User: The target is an ESAT-6-like protein from Streptosporangiales.

Target sequence: MSNSLLGGDPAEMQSMAAQFSQQADQVRTTMANLDREAAKVGTAWTGPGAQRFHDAWQSYRAAFQRMAEELNEASRVITTYRGNIESATR

Starting minibinder: MEELRKTFRKLAKHYQGMADNAQDGYDELKASPMATELMVEIVAIFKQLFLDSVAFLKNFLAQ

This is the structural model for those sequences.
Amino acid sequence: MSNSLLGGDPAEMQSMAAQFSQQADQVRTTMANLDREAAKVGTAWTGPGAQRFHDAWQSYRAAFQRMAEELNEASRVITTYRGNIESATR
Amino acid sequence: MEELRKTFRKLAKHYQGMADNAQDGYDELKASPMATELMVEIVAIFKQLFLDSVAFLKNFLAQ
Repeated sequence: MSNSLLGGDPAEMQSMAAQFSQQADQVRTTMANLDREAAKVGTAWTGPGAQRFHDAWQSYRAAFQRMAEELNEASRVITTYRGNIESATR
Repeated sequence: MEELRKTFRKLAKHYQGMADNAQDGYDELKASPMATELMVEIVAIFKQLFLDSVAFLKNFLAQ
């Protein structure tokens, strides 16, 4: 039937914005956990395989930080769009 | 709302691409005699997080 989450219902848009913010928090929490697990790989590991892992680790870490930022930005955009709709209907 | 749906599609495609890259990294590590089980697990978690985010976005695109 109707897809009101994307149809402009302010209450449903507020719920959607919260879900994006919560997903961003989950990404950050997972990244913090992975930081702790990566520390267990140890600092004595060396060689070309170790370097490739560390390079990949840094790249994935940056991508997750960006993902969290992008999900928060989506939440903010949804909130702004809801506010614009509410203003137009008052 | 169509602009938000376009943004969600773009993000889902981007994160799917990142998951594909992580799958390649997983396959490379699993084939390596120098890779540890912990390293393979870490890359697998990276891959799954990207895929979970794709599923999250697609859930809203289906509504």

All structures and binding changes here come from a computational model, not from measurement.

For the first round, is E28R with F60S likely to make the binder stickier toward the target?

Advisor: No, likely less sticky, so the starting design remains the parent. Binder E28 only grazes target R52, while F60 rests on the target's M16, Q19 and F20. Arginine could repel R52 and serine gives up a large nonpolar surface, but the variant has no reliable pose, and neither mutation can be singled out.

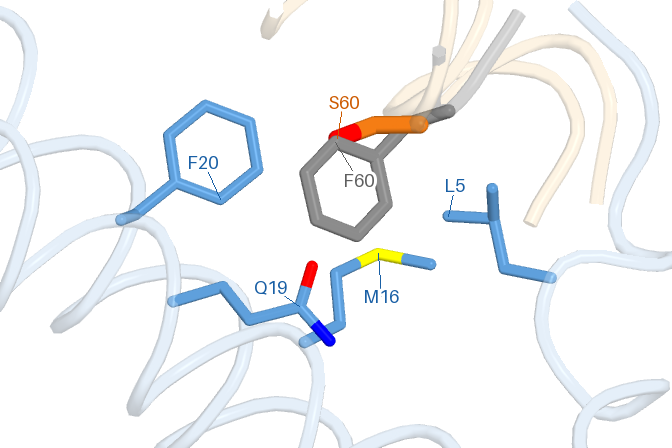
F60S beside target L5, M16, Q19 and F20, with the old side chain gray, the new one orange and target residues blue. Here and below, any dashes link polar atoms that lie close in one sampled model; the text counts only contacts that most of the models share.

User: Tell me whether M1L with I45L leaves binding better or worse than the parent's.

Advisor: Worse, by prediction, so the parent stays. Binder M1 touches target L6, G7 and Y81, with a backbone hydrogen bond to Y81, and I45 meets target L34. Both mutations keep hydrophobic character, so shape may matter, though the variant cannot be placed confidently enough to tell.

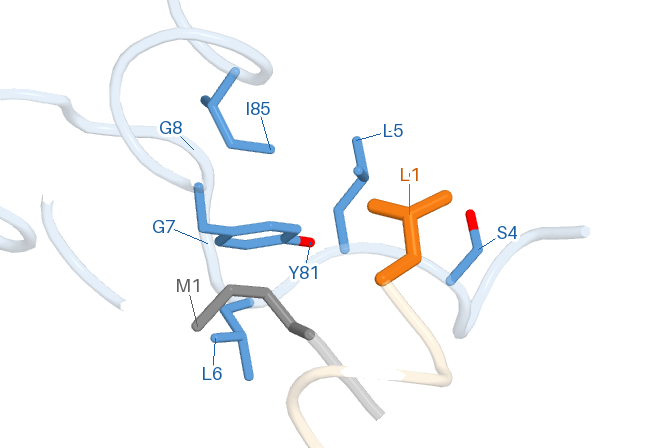
M1L near target L6, G7 and Y81.

User: Would G25Y leave the binder holding the target any differently?

Advisor: Yes, more strongly in the model, and this becomes the parent. Binder G25, in the first helix, barely reaches target Y60, whereas tyrosine lies against the target's R52, F53 and A56. Covering that surface with a ring probably outweighs the hydrogen bonds lost elsewhere, to target Y81 and E70.

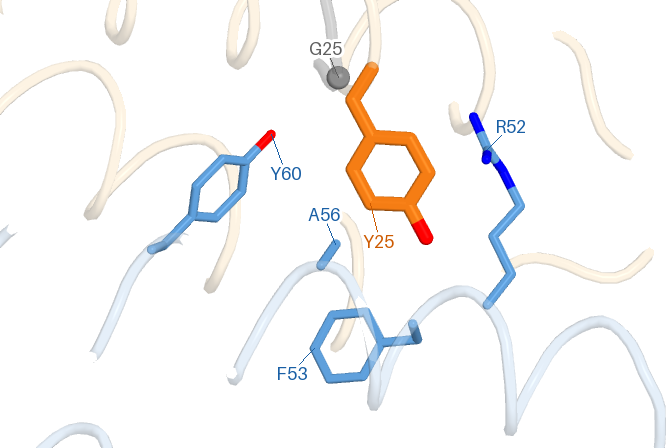
G25Y with target R52, F53, A56 and Y60.

User: So if I introduce F46R and F50Y, does binding go down?

Advisor: Yes, predicted binding drops sharply, and both are discarded. In the binder's second helix, F46 sits among target M31, L34, W57, Y60 and F64, and F50 against target Y60, A63, F64 and M67. No dependable pose emerges for the variant. Burying a charge and a hydroxyl in this oily patch is plausibly costly, though their shares are unknown.

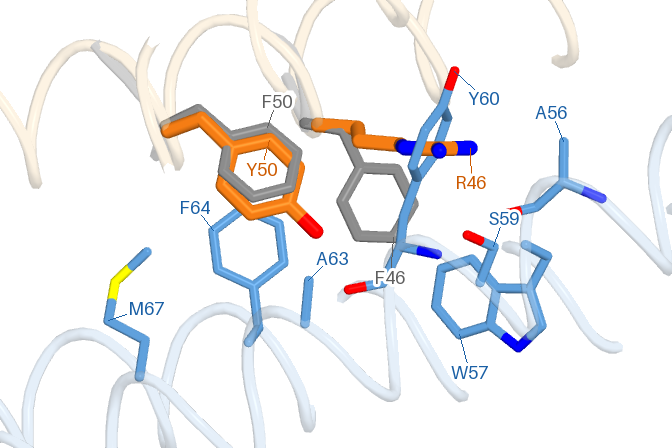
F46R and F50Y laid onto the parent's pose, near target W57, Y60, F64 and M67.

User: How does F60L fare against the parent?

Advisor: It is predicted to fare worse, so F60 stays. Near the end of the binder's second helix, leucine touches target M16 and F20 just as phenylalanine does. The contacts don't explain the loss.

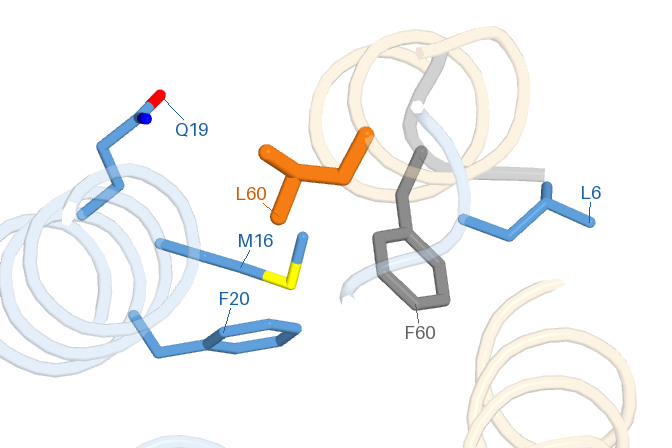
F60L beside target M16, Q19 and F20.

User: Is F60N likely to make the binder stickier?

Advisor: No, likely unchanged, and the parent stays. Asparagine still meets target M16 and F20, while binder Y15 regains its hydrogen bond to target E70 amid other shifts. Since a polar residue does better here than leucine, hydrophobicity alone doesn't seem to govern this position.

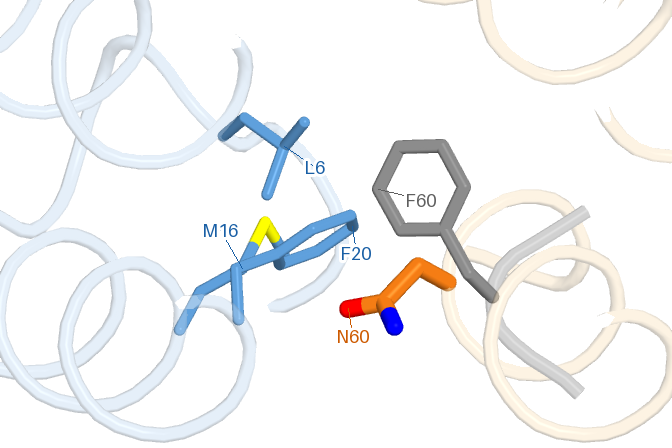
F60N with target L6, M16 and F20.

User: Does F56V leave binding better or worse?

Advisor: Far better, in the prediction, so it joins G25Y in the parent. Binder F56, in the second helix, contacts target F20, Q23 and L71; valine keeps the first two and trades L71 for Q19. Elsewhere, hydrogen bonds form from binder Y15 to target E70 and from binder A22's backbone to target Y60. The smaller side chain may let both helices settle more favorably.

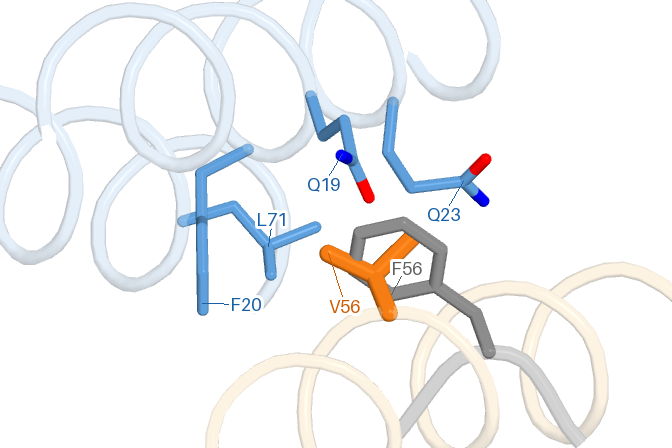
F56V among target Q19, F20, Q23 and L71.

User: Would L4F with M39W bind any differently from the parent?

Advisor: Yes, much more weakly by computation, so neither is kept. Binder position 4 retains target V77 and adds Y81, while position 39 retains target W45 and F53 and adds A50. The added contacts don't account for the decline. One or both larger rings may fit awkwardly, but this round cannot separate them.

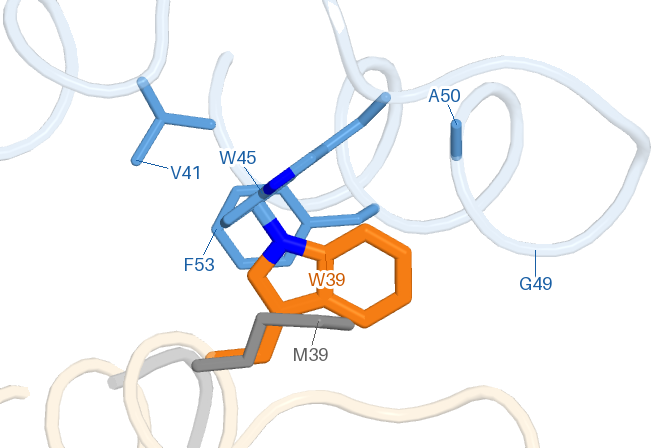
M39W near target V41, W45, A50 and F53.

User: If I introduce I45R, does binding go down?

Advisor: No, it is expected to hold steady, and the parent keeps I45. Either side chain leans on target L34 from the binder's second helix. Arginine's carbon stem can presumably supply that contact while its charge stays in water.

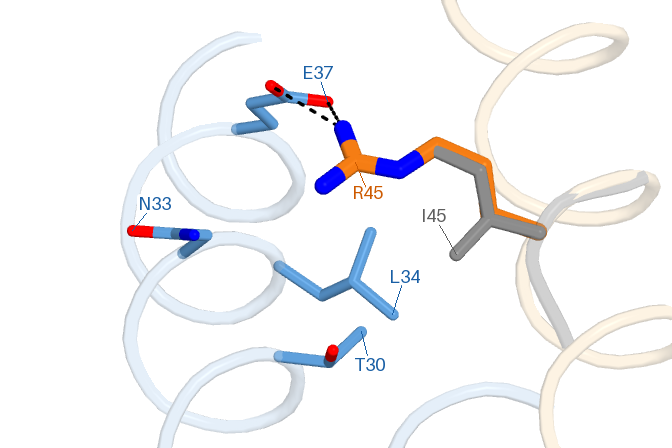
I45R beside target T30, N33, L34 and E37.

User: Briefly, how does L11Y compare with the parent?

Advisor: Modelled binding is about equal, so it isn't carried forward. Binder L11, in the first helix, just brushes target E70, and tyrosine makes fuller contact. Laying a ring against a charged side chain apparently adds little here.

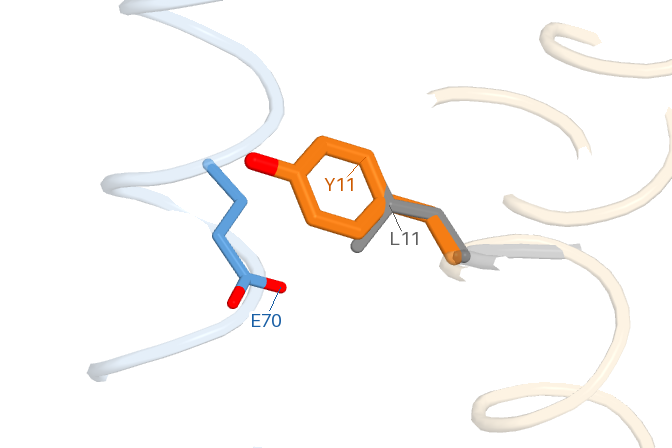
L11Y next to target E70.

User: Is F46I with L49T likely to make the binder stickier?

Advisor: Yes, likely stickier, and both enter the parent. Binder I46 keeps target W57, Y60 and F64 but lets go of L34; T49 keeps target V27 and F64 but loses T30. Meanwhile binder L38 gains target K40, and binder I42 gains target A38. Smaller, beta-branched residues may seat the second helix better, though the credit belongs to the pair.

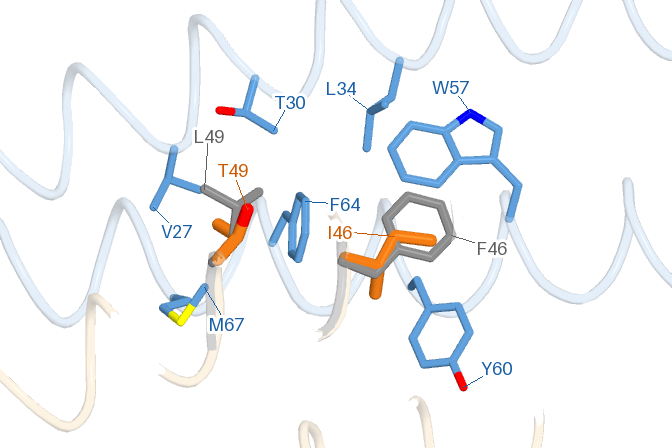
F46I and L49T with target V27, T30, L34, W57, Y60 and F64.

User: Tell me whether F8I leaves binding better or worse.

Advisor: Neither; predicted binding looks about equal, and F8 stays. Its ring, on the binder's first helix, contacts target F20, A74 and I78, whereas isoleucine only skims F20 and A74. Binder L4 picks up target A74 and I78, which may compensate.

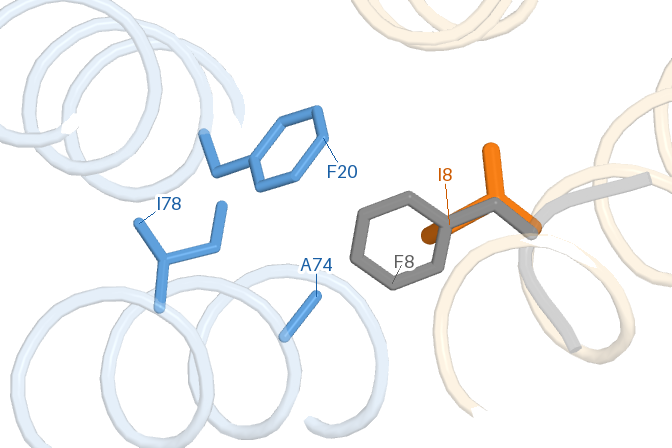
F8I near target F20, A74 and I78.

User: Would V56I make any difference to binding?

Advisor: Essentially none in the model, so valine remains. Both residues meet target Q19, F20 and Q23, although binder N59 loses its hydrogen bond to Q19. The site seems to accept either compact branched side chain.

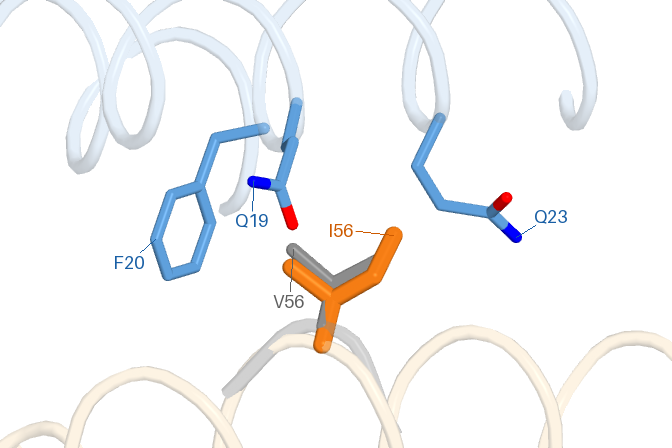
V56I beside target Q19, F20 and Q23.

User: So if I introduce F60A, does binding drop?

Advisor: No, computed binding holds steady, and the parent is unchanged. Binder F60 touches target M16, F20 and I78, while alanine reaches only F20, and binder F8 gains target L5. As with asparagine, the ring looks dispensable, leaving leucine's result unexplained.

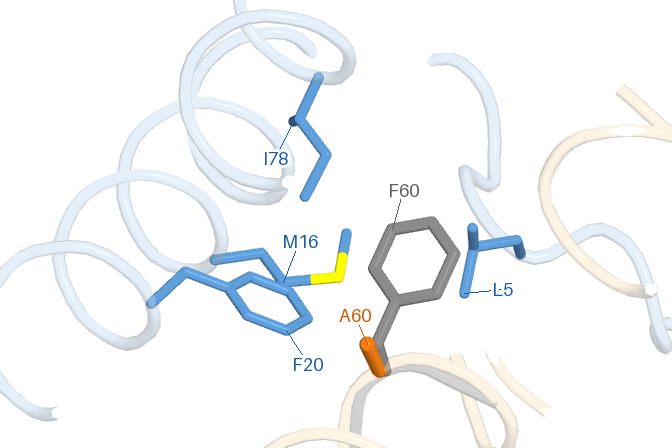
F60A with target L5, M16, F20 and I78.

User: How does L38M fare compared with the parent?

Advisor: About equally, by prediction, so L38 stays. Early in the binder's second helix, both side chains lie against target K40 and V41. Their similar size and nonpolar character probably make them interchangeable.

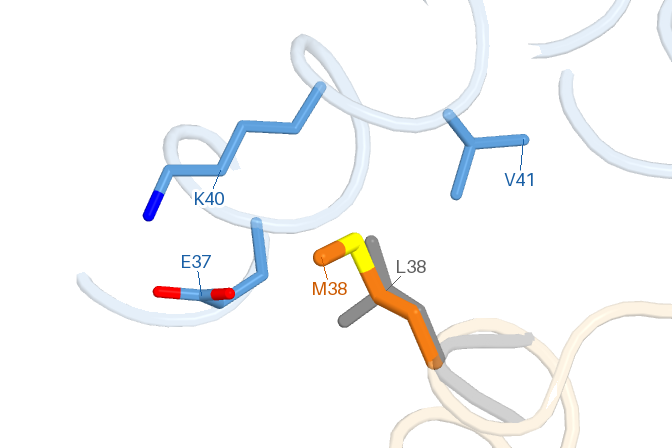
L38M near target E37, K40 and V41.

User: Is A22I with S53E likely to make the binder stickier?

Advisor: No, likely far less sticky, and both are dropped. Binder I22 still touches target Y60, but the hydrogen bonds to that tyrosine from position 22's backbone and binder N21 disappear. Binder E53 keeps serine's hydrogen bond to target Q23 and contact with M67, and also presses against target V27 and L71. Crowding at Y60, a charge among nonpolar residues, or both could be responsible.

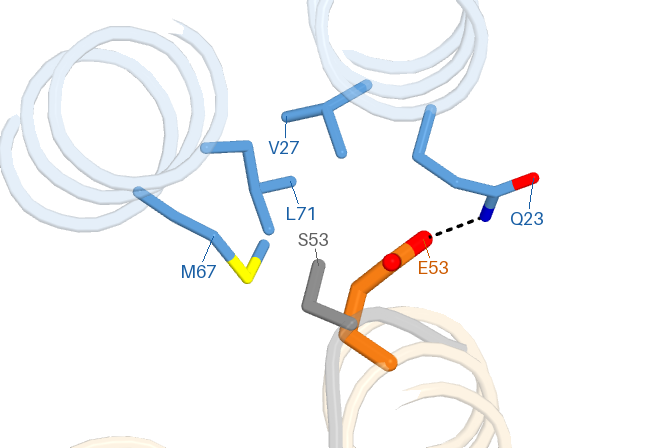
S53E among target Q23, V27, M67 and L71.

User: Which design comes out best, and what does this target want from a binder?

Advisor: The best carries G25Y, F46I, L49T and F56V, and is predicted to bind far better than the start, with a confidently modelled interface.

Its sequence: MEELRKTFRKLAKHYQGMADNAQDYYDELKASPMATELMVEIVAIIKQTFLDSVAVLKNFLAQ

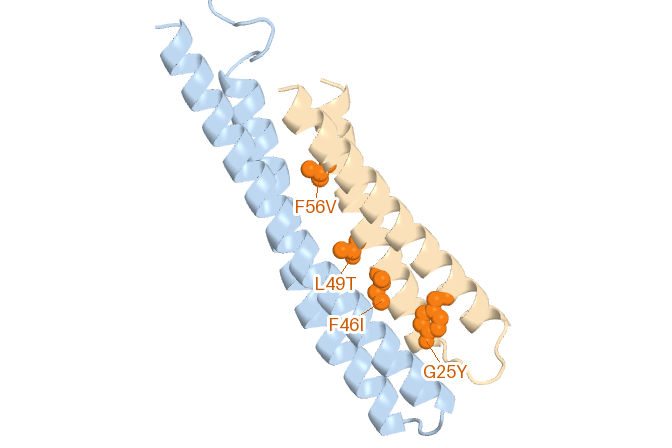
The whole final complex, with the target pale blue, the binder pale orange and side chains that differ from the start as orange spheres.

The predictions favor a hydrophobic center, with binder I46 and F50 together covering target W57, Y60, F64 and M67, and binder L38, M39 and I42 extending toward target L34, V41, W45 and F53. They favor tyrosine at binder position 25, reaching target R52, F53 and A56, and a compact branched residue, valine or isoleucine, at 56. The smaller I46 and T49 are favored as a pair. Around this center, binder Y15, N21, S53 and N59 hydrogen-bond to target E70, Y60, Q23 and Q19 respectively, and binder E28 forms a salt bridge with target R52.

Binder positions 8, 11, 38 and 45 tolerate the single mutations tried, and 60 accepts asparagine or alanine, though leucine does worse. The combinations most disfavored are charge and polarity at 46 and 50, large rings at 4 and 39, and bulk at 22 with glutamate at 53, each seen only as a pair. Overall, predicted binding seems to depend more on how well a side chain fits than on how much of the target it touches.